# Designing an antibody Fv against Diphthamide biosynthesis protein 3

Target, Diphthamide biosynthesis protein 3: MAMFHDEVEIEDFQHDEDTETYFYPCPCGNNFSITKENLENGDDVAMCPSCSLIIKGIYDKDQGLL

Starting Fv, numbered sequentially along each chain: VH: QVQLQESGPGLVKPSETLSLTCTVSGGSISSKMGSSGWIRQPPGKGLEWIGSIYGSGILFYNPSLKSRVTISVDTSKNQFSLKMNSMTAADTAVYYCARNDEEIDYSTGESTGGAFEYWGQGTLVTVSS VL: QSALTQPPSVSGAPGQRVAISCTGSSANSDISNNVHWYQQLPRTAPKLLIYGNSNRPSGVPDRFSGSQSGTSASLVITGLQPEDEADYFCQSVIRSIAARVFGTGTKVTVL

A model of the two together, with the target as the first chain:
């Protein structure tokens, strides 16, 4: 069961070009992350691997991903 | 230099609402990954985190206080605020505002999340009848 | 009360080494292993001393160091100086409730 739900524009995430992954800070000191591939496949869940919190990464598909 | 300054009343009656504002200078509160938070310290005691808000709008509250607490941001004034309802004598404390400019280290997948890098001077709030 | 327990006080003579422990409250620790440390001089706001277990912000002397293992973190002060007399707090996150938590605090006395 998800412990936390909120929505963040994907443009507010930090993008790592080497891994094509979007990151947002988690209070636990790790990061929420979601890959570009998963976003393009319609997944909007960014999860922190150390604490299992989630947030939604939302974006306008008409503008595309960087 | 980023500087933070708390403002608000130093005396609150029991059952009333505390309202504090933190004014930030020398840096922008608008950073999407930055976090702004409130911490309190009863006289002679330890630190208690109240809640934090990220530049994206994500809010985190201390669960024991969540029902009484609202944290908000006014980016046009470069300020963030705390409201705490139903104050009692147990809420007498020095209240601090604090900020952290979050950074992500791609090599480790870690961030500076959860720390408080910049602090205000603190303001004593006394709840008395 | 606090999920992070510190000794109430430690003391040392100038030049000595002191260590402050910060320990999760149970064997079933839900505490993040990412620990920060603050120094609080009398009648002042806390100051970030160590972040992410072992990183020193600019301006913090290298006689302050931090480490983490298991459910416990440690702050070490070597070459203790009179100005190090202060309260020290660790801080982490209780993951299951997404709550930041401070340790119980340690008063360092320089003899």
């Amino acid at each position: 069961m998800a412990m936390f739900h909120d929505e963040v524009e994907i443009e507010d995430f930090q993008h790592d070009e080497d891994t094509e992954t979007y990151f947002y800070p988690c209070p636990c000191g790790n990061n929420f992350s979601i890959t570009k591939e998963n976003l393009e496949n319609g997944d909007d869940v960014a999860m922190c691997p150390s604490c299992s919190l989630i947030i939604k990464g939302i974006y306008d598909k008409d503008q595309g991903l960087l | 230099q980023v500087q933070l300054q708390e403002s608000g009343p130093g005396l609150v009656k029991p059952s009333e609402t505390l309202s504090l504002t933190c004014t930030v200078s020398g840096g922008s509160i608008s950073s999407k990954m930055g976090s702004s938070g409130w911490i309190r310290q009863p006289p002679g005691k330890g630190l208690e985190w109240i809640g934090s808000i990220y530049g994206s709008g994500i809010l985190f509250y201390n669960p024991s206080l969540k029902s009484r607490v609202t944290i908000s941001v006014d980016t046009s004034k470069n300020q963030f605020s705390l409201k705490m309802n139903s104050m009692t004598a147990a809420d007498t404390a020095v209240y601090y505002c604090a900020r952290n400019d979050e950074e992500i280290d791609y090599s480790t997948g870690e961030s500076t999340g959860g720390a408080f890098e910049y602090w205000g001077q603190g303001t004593l709030v006394t709840v008395s009848s | 009360q606090s999920a992070l327990t510190q000794p109430p006080s430690v003391s040392g003579a100038p030049g000595q080494r002191v260590a402050i422990s910060c320990t999760g409250s149970s064997a079933n620790s839900d505490i993040s292993n990412n620990v920060h440390w603050y120094q609080q001089l009398p009648r002042t706001a806390p100051k970030l001393l160590i972040y992410g277990n072992s990183n020193r912000p600019s301006g913090v002397p290298d006689r302050f160091s931090g480490s983490q293992s298991g459910t416990s973190a440690s702050l070490v002060i070597t070459g203790l100086q009179p100005e190090d007399e202060a309260d020290y707090f660790c801080q982490s996150v209780i993951r299951s409730i997404a709550a930041r938590v401070f340790g119980t605090g340690t008063k360092v006395t320089v003899l």

All structures and mutation effects described here come from computational prediction, not from measurement.

## CDR-H1 and the light-chain loops

Design 1 introduced heavy K32R/light N34G into the starting Fv, the initial parent, which had no reliable pose from which to read contacts. It was predicted to bind worse. Its own placement was also uncertain, leaving the decline unexplained.

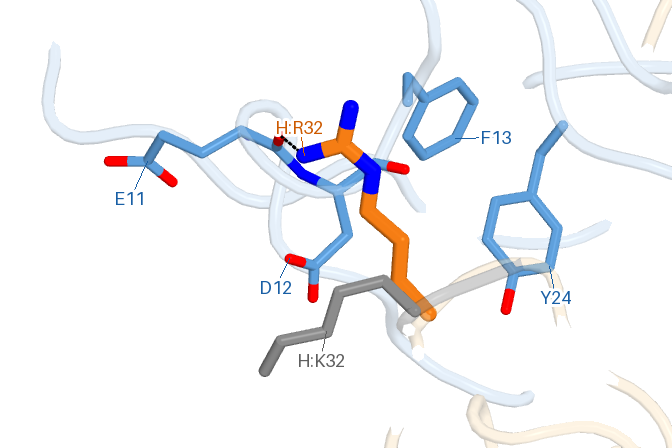
Heavy K32R near target E11, D12, F13 and Y24, with the old side chain gray, the new one orange and target residues blue. In every panel, a dashed line is a polar contact in that particular model; some don't hold up in repeat predictions, and the text doesn't count them.

Design 2 applied light R95K/R100P to CDR-L3 of the same unplaced parent. The pair was predicted to strengthen binding and became the new parent. A pose emerged in which light K95 grazed target S50, C51 and S52, while light P100 made no consistent contact. Proline may have helped by restricting the loop's shape, although neither mutation was tested alone.

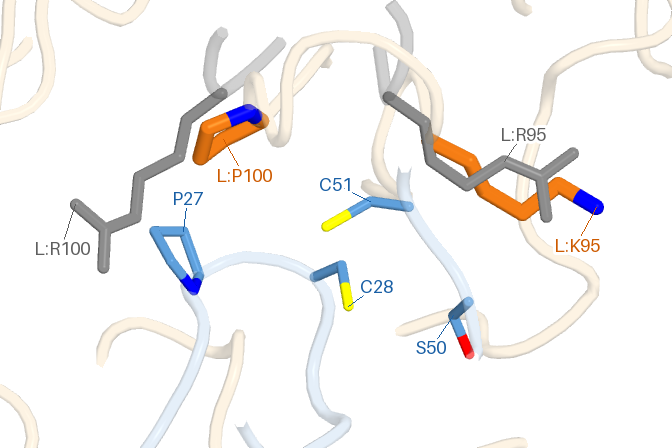
Light R95K/R100P with target P27, C28, S50 and C51.

## CDR-H2 and its neighbors

Design 3 carried heavy K32R/Y54M. Heavy K32 had formed a salt bridge with target D12 and a backbone hydrogen bond with target Y24, while heavy Y54 lay against target Y24 and P27. Predicted binding weakened. The pose became unreliable, perhaps because this arrangement depended on the lysine's geometry or the aromatic ring.

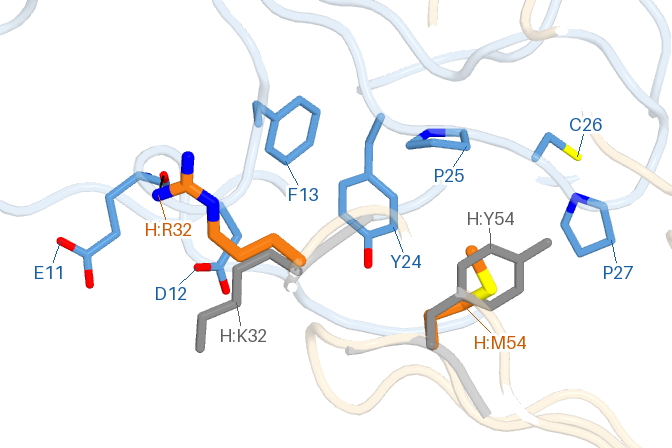
Heavy K32R/Y54M with target E11 to F13 and Y24 to P27.

Design 4 made heavy G57M/I58V. The glycine had no stable contact, and the isoleucine rested against target H5, D6 and V8. This design was predicted to bind better and replaced the parent. Heavy M57 now reached target D12, and heavy V58 sat against target D6 and Y24.

Nearby, heavy K32 exchanged its salt bridge and its bond to target Y24 for hydrogen bonds to the backbone of target E11 and F13. Heavy Y54 gained a backbone hydrogen bond to target Y24, while heavy M33 lost contact with target F13. The pair seems to have reseated both loops, so the benefit may extend beyond the mutated side chains.

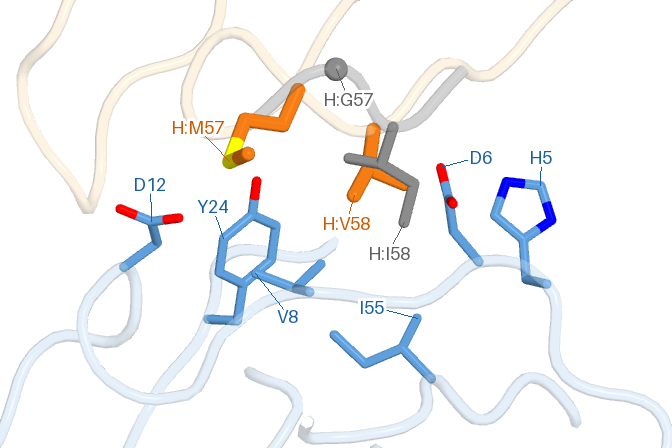
Heavy G57M/I58V with target H5, D6, V8, D12 and Y24.

In design 5, heavy V58T/F60Y added hydroxyl groups to the valine site beside target D6 and Y24 and to a ring touching target H5, P27, F32 and L53. It was predicted to bind worse. Heavy T58 hydrogen-bonded to target Y24, and heavy S56 gained bonds to target D12 and Y24. However, heavy Y60 retained only target P27, heavy M57 left target D12, and heavy L59 lost its backbone bond to target H5. The new polar contacts apparently could not repay these losses.

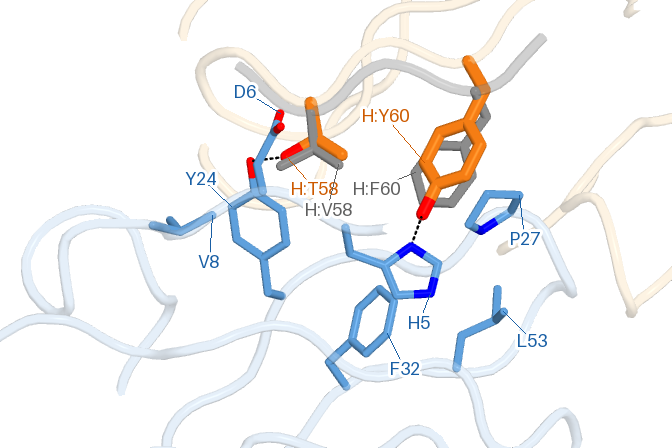
Heavy V58T/F60Y with target H5, D6, Y24, P27, F32 and L53.

Design 6 combined heavy V58M/E102Y, changing the same valine and a CDR-H3 glutamate hydrogen-bonded to target N31. Predicted binding fell sharply, and no dependable pose remained. A longer side chain at heavy 58, the loss of the glutamate's bond, or both could have been responsible.

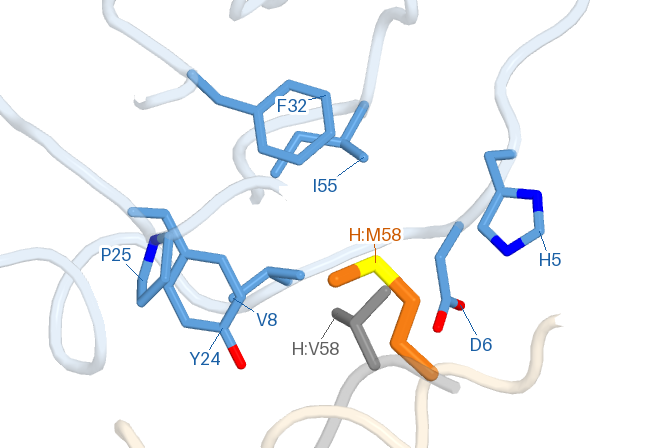
Heavy V58M with target H5, D6, V8 and Y24.

Design 7, heavy G55Y/V58L, enlarged that valine and a glycine lying lightly against target Y24 and P25. It was predicted to bind far worse and could not be placed reliably. A ring probably needs more room than the glycine site offers, though leucine's different branching may also have mattered.

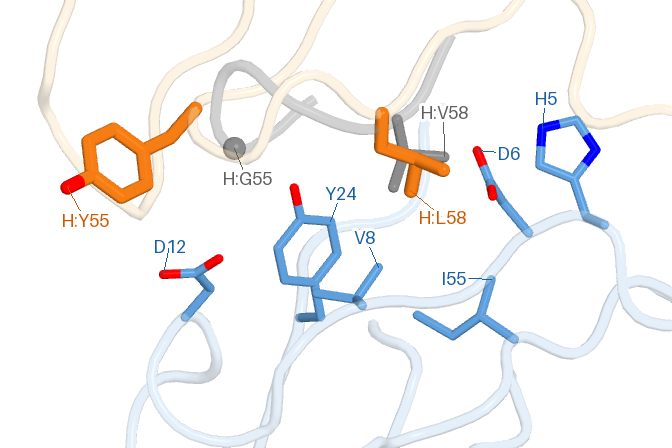
Heavy G55Y/V58L with target H5, D6, V8, D12 and Y24.

## CDR-H3 and the surrounding loops

Design 8 introduced heavy I104V/light I97M at residues that only brushed target N31 and L53, respectively. These conservative mutations were predicted to weaken binding greatly. Heavy V104 rested more fully against target N31, and light M97 still skimmed target L53, so the contacts did not explain the drop.

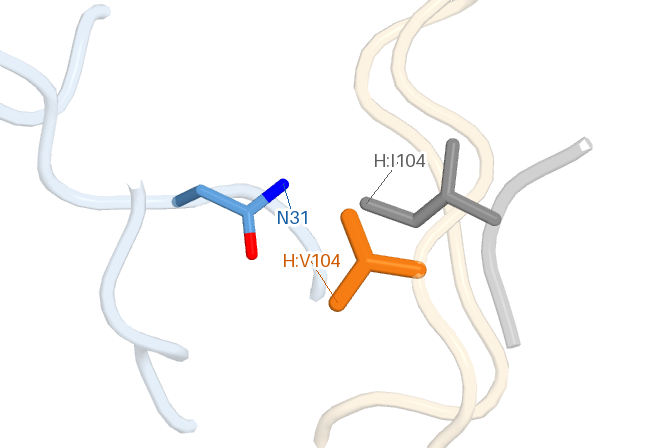
Heavy I104V beside target N31.

Design 9, heavy G55W/G113W, replaced the glycine near target Y24 and P25 and another that grazed target G29. The prediction was for much weaker binding, with no trustworthy pose. A glycine with little contact need not mark spare room: it may allow a close approach or a backbone turn that tryptophan cannot.

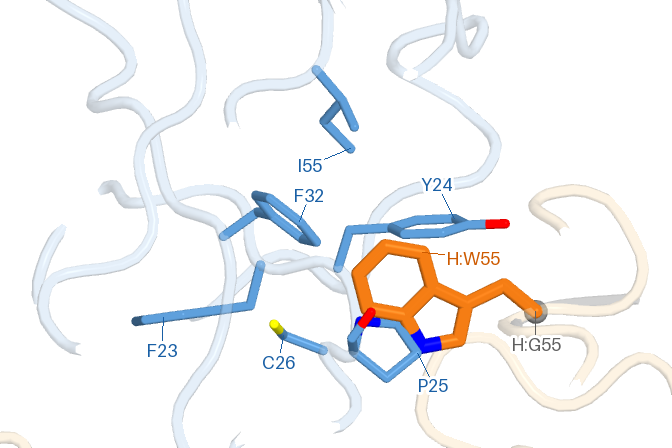
Heavy G55W, laid onto the earlier design's pose, with target F23, Y24, P25 and F32.

Design 10 paired heavy Y106I/light S96A. The tyrosine lay against target D16 and F23, and the serine made slight contact with target S52 and L53. Binding was predicted to be far worse, and the placement became uncertain. Isoleucine may have been a poor substitute for a broad ring beside target F23, but the serine's lost hydroxyl could also have contributed.

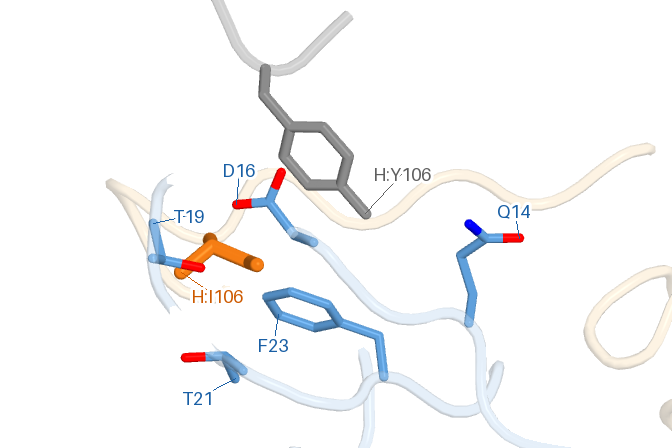
Heavy Y106I, laid onto the earlier design's pose, with target Q14, D16 and F23.

Design 11 used heavy G34E/G114L, at glycines just touching target P25 and target P27 and G29, respectively. It too was predicted to bind much worse and lacked a settled pose. The added side chains may have crowded the target's proline-containing segment, which offers little to compensate a buried glutamate.

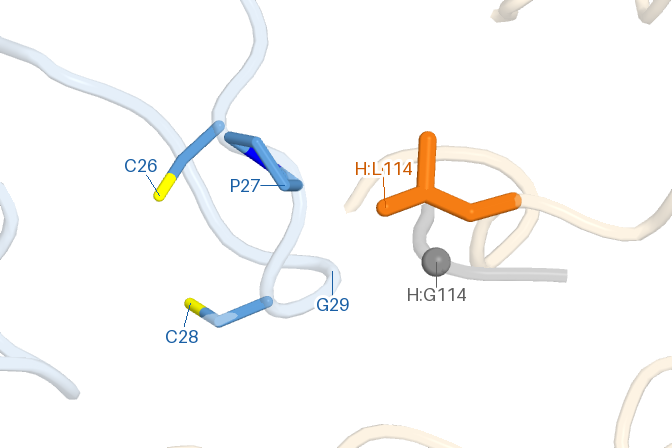
Heavy G114L with target C26, P27, C28 and G29.

## Around target Y24 to P27

Design 12 made heavy Y54V/light A98Y. The tyrosine had a backbone hydrogen bond to target Y24 and covered target P25, C26 and P27, while the alanine also met target P27. The mutations were predicted to weaken binding severely, and the pose was lost. Valine may have been too short to cover this segment, or tyrosine too large for the alanine site.

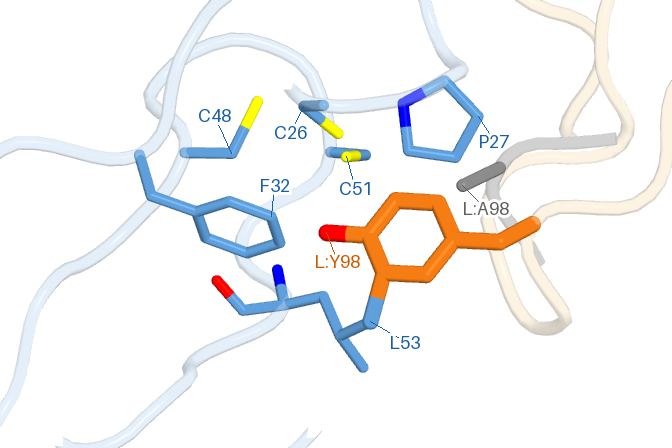
Light A98Y with target C26, P27, F32 and L53.

In design 13, heavy M57I/L59W altered the methionine against target D12 and the leucine with a backbone hydrogen bond to target H5. Predicted binding was far poorer, without a credible pose. Branching at heavy 57 or bulk at heavy 59 may have displaced CDR-H2, since even backbone bonds depend on the side chains fitting.

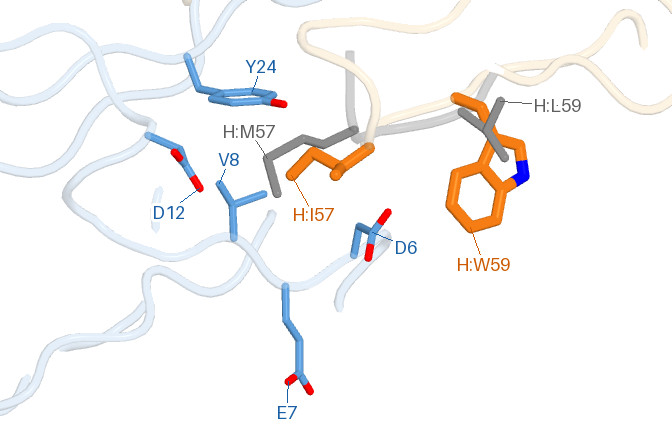
Heavy M57I/L59W, laid onto the earlier design's pose, with target D6, E7, V8, D12 and Y24.

Design 14, heavy Y54K/I104L, changed the tyrosine covering target P25 to P27 and the isoleucine brushing target N31. It was predicted to bind far worse and had no reliable placement. A charge plausibly suited this largely nonpolar segment poorly, although design 8 had also changed heavy I104 and declined steeply.

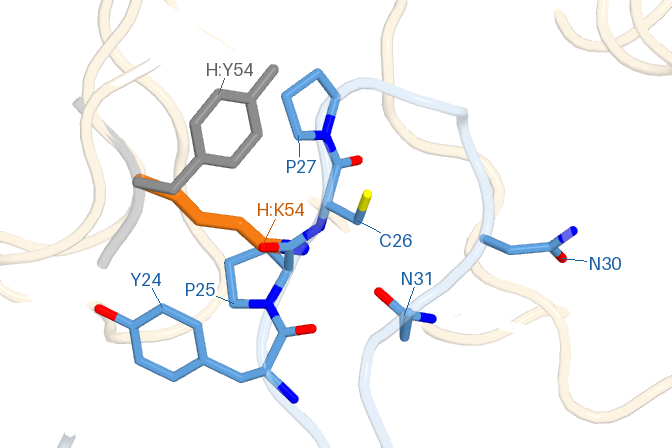
Heavy Y54K, laid onto the earlier design's pose, with target Y24 to P27.

Design 15 repeated heavy K32R/Y54M, now on the parent containing heavy M57 and V58. Here the lysine bonded to the backbone of target E11 and F13 and touched target D12 and Q14, while the tyrosine covered target P25 to P27. The pair was predicted to strengthen binding and was carried forward.

Heavy R32 kept the lysine's contacts and added packing against target F13. Heavy M54 preserved the tyrosine's contacts, including the backbone bond to target Y24. Arginine's broad tip may suit the backbone carbonyls, and methionine can offer a flexible nonpolar surface. The reversal from design 3 showed that the pair's predicted value depended on heavy G57M/I58V, probably through the reseated loops.

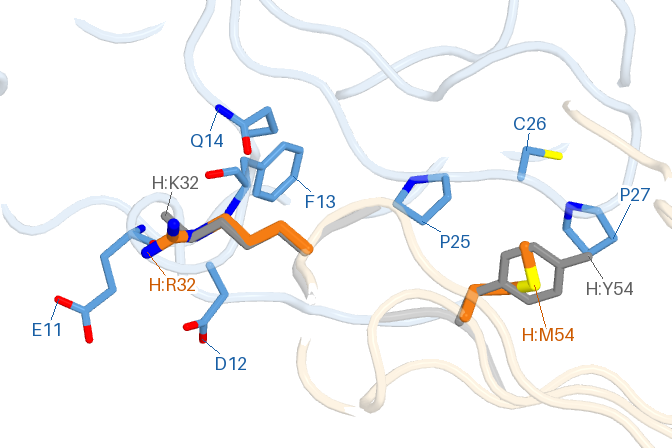
Heavy K32R/Y54M with target E11 to Q14 and P25 to P27.

Design 16 introduced heavy G55Y/light A98H. In this parent the glycine had a backbone hydrogen bond to target Y24, and the alanine lay against target P27. The design was predicted to bind much worse and lost its defined pose. As with the earlier rings at these positions, crowding was a likely cause.

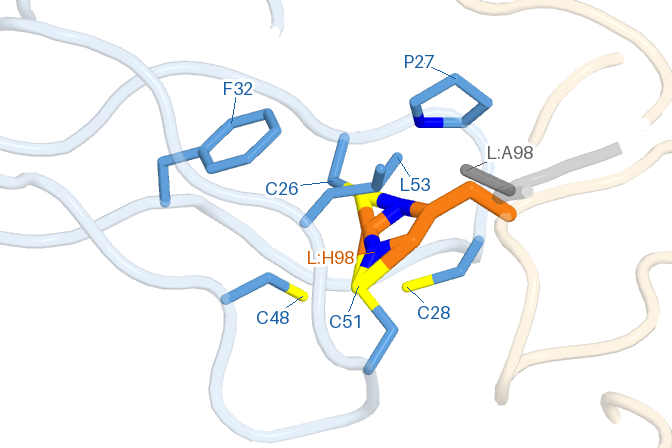
Light A98H with target C26, P27, C28, F32 and L53.

Design 17 carried heavy G114R/light K95G. The glycine had skimmed target P27, C28 and G29, and the lysine target S50 to S52. Binding was predicted to weaken. Heavy R114 nevertheless lay against target P25 and G29 and hydrogen-bonded to target N31 and the backbone of target C26. Light G95 kept the faint contacts, and heavy Y106 reached target Q14, but light P100 lost its contact with target P27. Accommodating arginine or removing lysine may have disturbed CDR-L3.

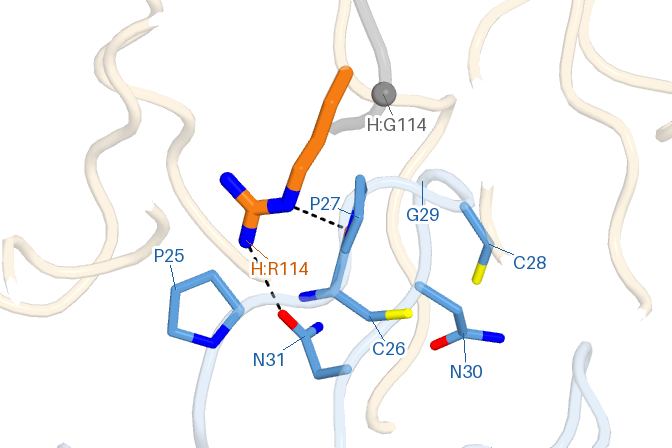
Heavy G114R with target P25 to G29 and N31.

## What the predictions favor

Design 15 was the best overall, combining heavy K32R/Y54M/G57M/I58V with light R95K/R100P. It was predicted to bind far better than the starting Fv, with moderate confidence in the modelled interface.

Its sequence: VH: QVQLQESGPGLVKPSETLSLTCTVSGGSISSRMGSSGWIRQPPGKGLEWIGSIMGSMVLFYNPSLKSRVTISVDTSKNQFSLKMNSMTAADTAVYYCARNDEEIDYSTGESTGGAFEYWGQGTLVTVSS VL: QSALTQPPSVSGAPGQRVAISCTGSSANSDISNNVHWYQQLPRTAPKLLIYGNSNRPSGVPDRFSGSQSGTSASLVITGLQPEDEADYFCQSVIKSIAAPVFGTGTKVTVL

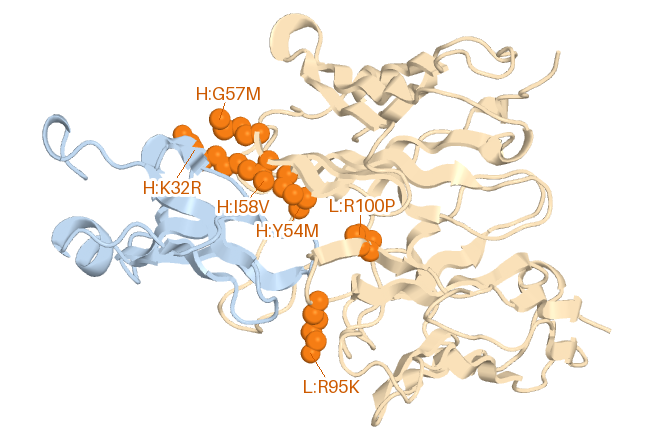
The whole final complex, with the target pale blue, the binder pale orange and side chains that differ from the start as orange spheres.

The predictions favor close, mostly nonpolar coverage of target Y24 to C28. Heavy M33 and M54 lay along this segment, and heavy F60 joined target P27 to a patch including target F32 and L53. Compact light V93, A98 and P100 met target C28 or P27. Backbone hydrogen bonds linked heavy M54 and G55 to target Y24, heavy L59 to target H5, and light S96 to target S52.

Along the acidic edge, the favored combination was arginine at heavy 32 bonding to the backbone of target E11 and F13, methionine at heavy 57 against target D12, and a small hydrophobic valine at heavy 58 against target D6 and Y24.

Because mutations came in pairs, the cautions about individual positions remain inferences. The predictions argue against rings at heavy 55 and light 98, bulk at the glycines in heavy 34, 113 and 114, short or charged residues at heavy 54, and disturbance of heavy I104 or Y106. They favor keeping heavy 58 and 60 nonpolar, and preserving the fit around target P27 over adding hydrogen bonds at its expense.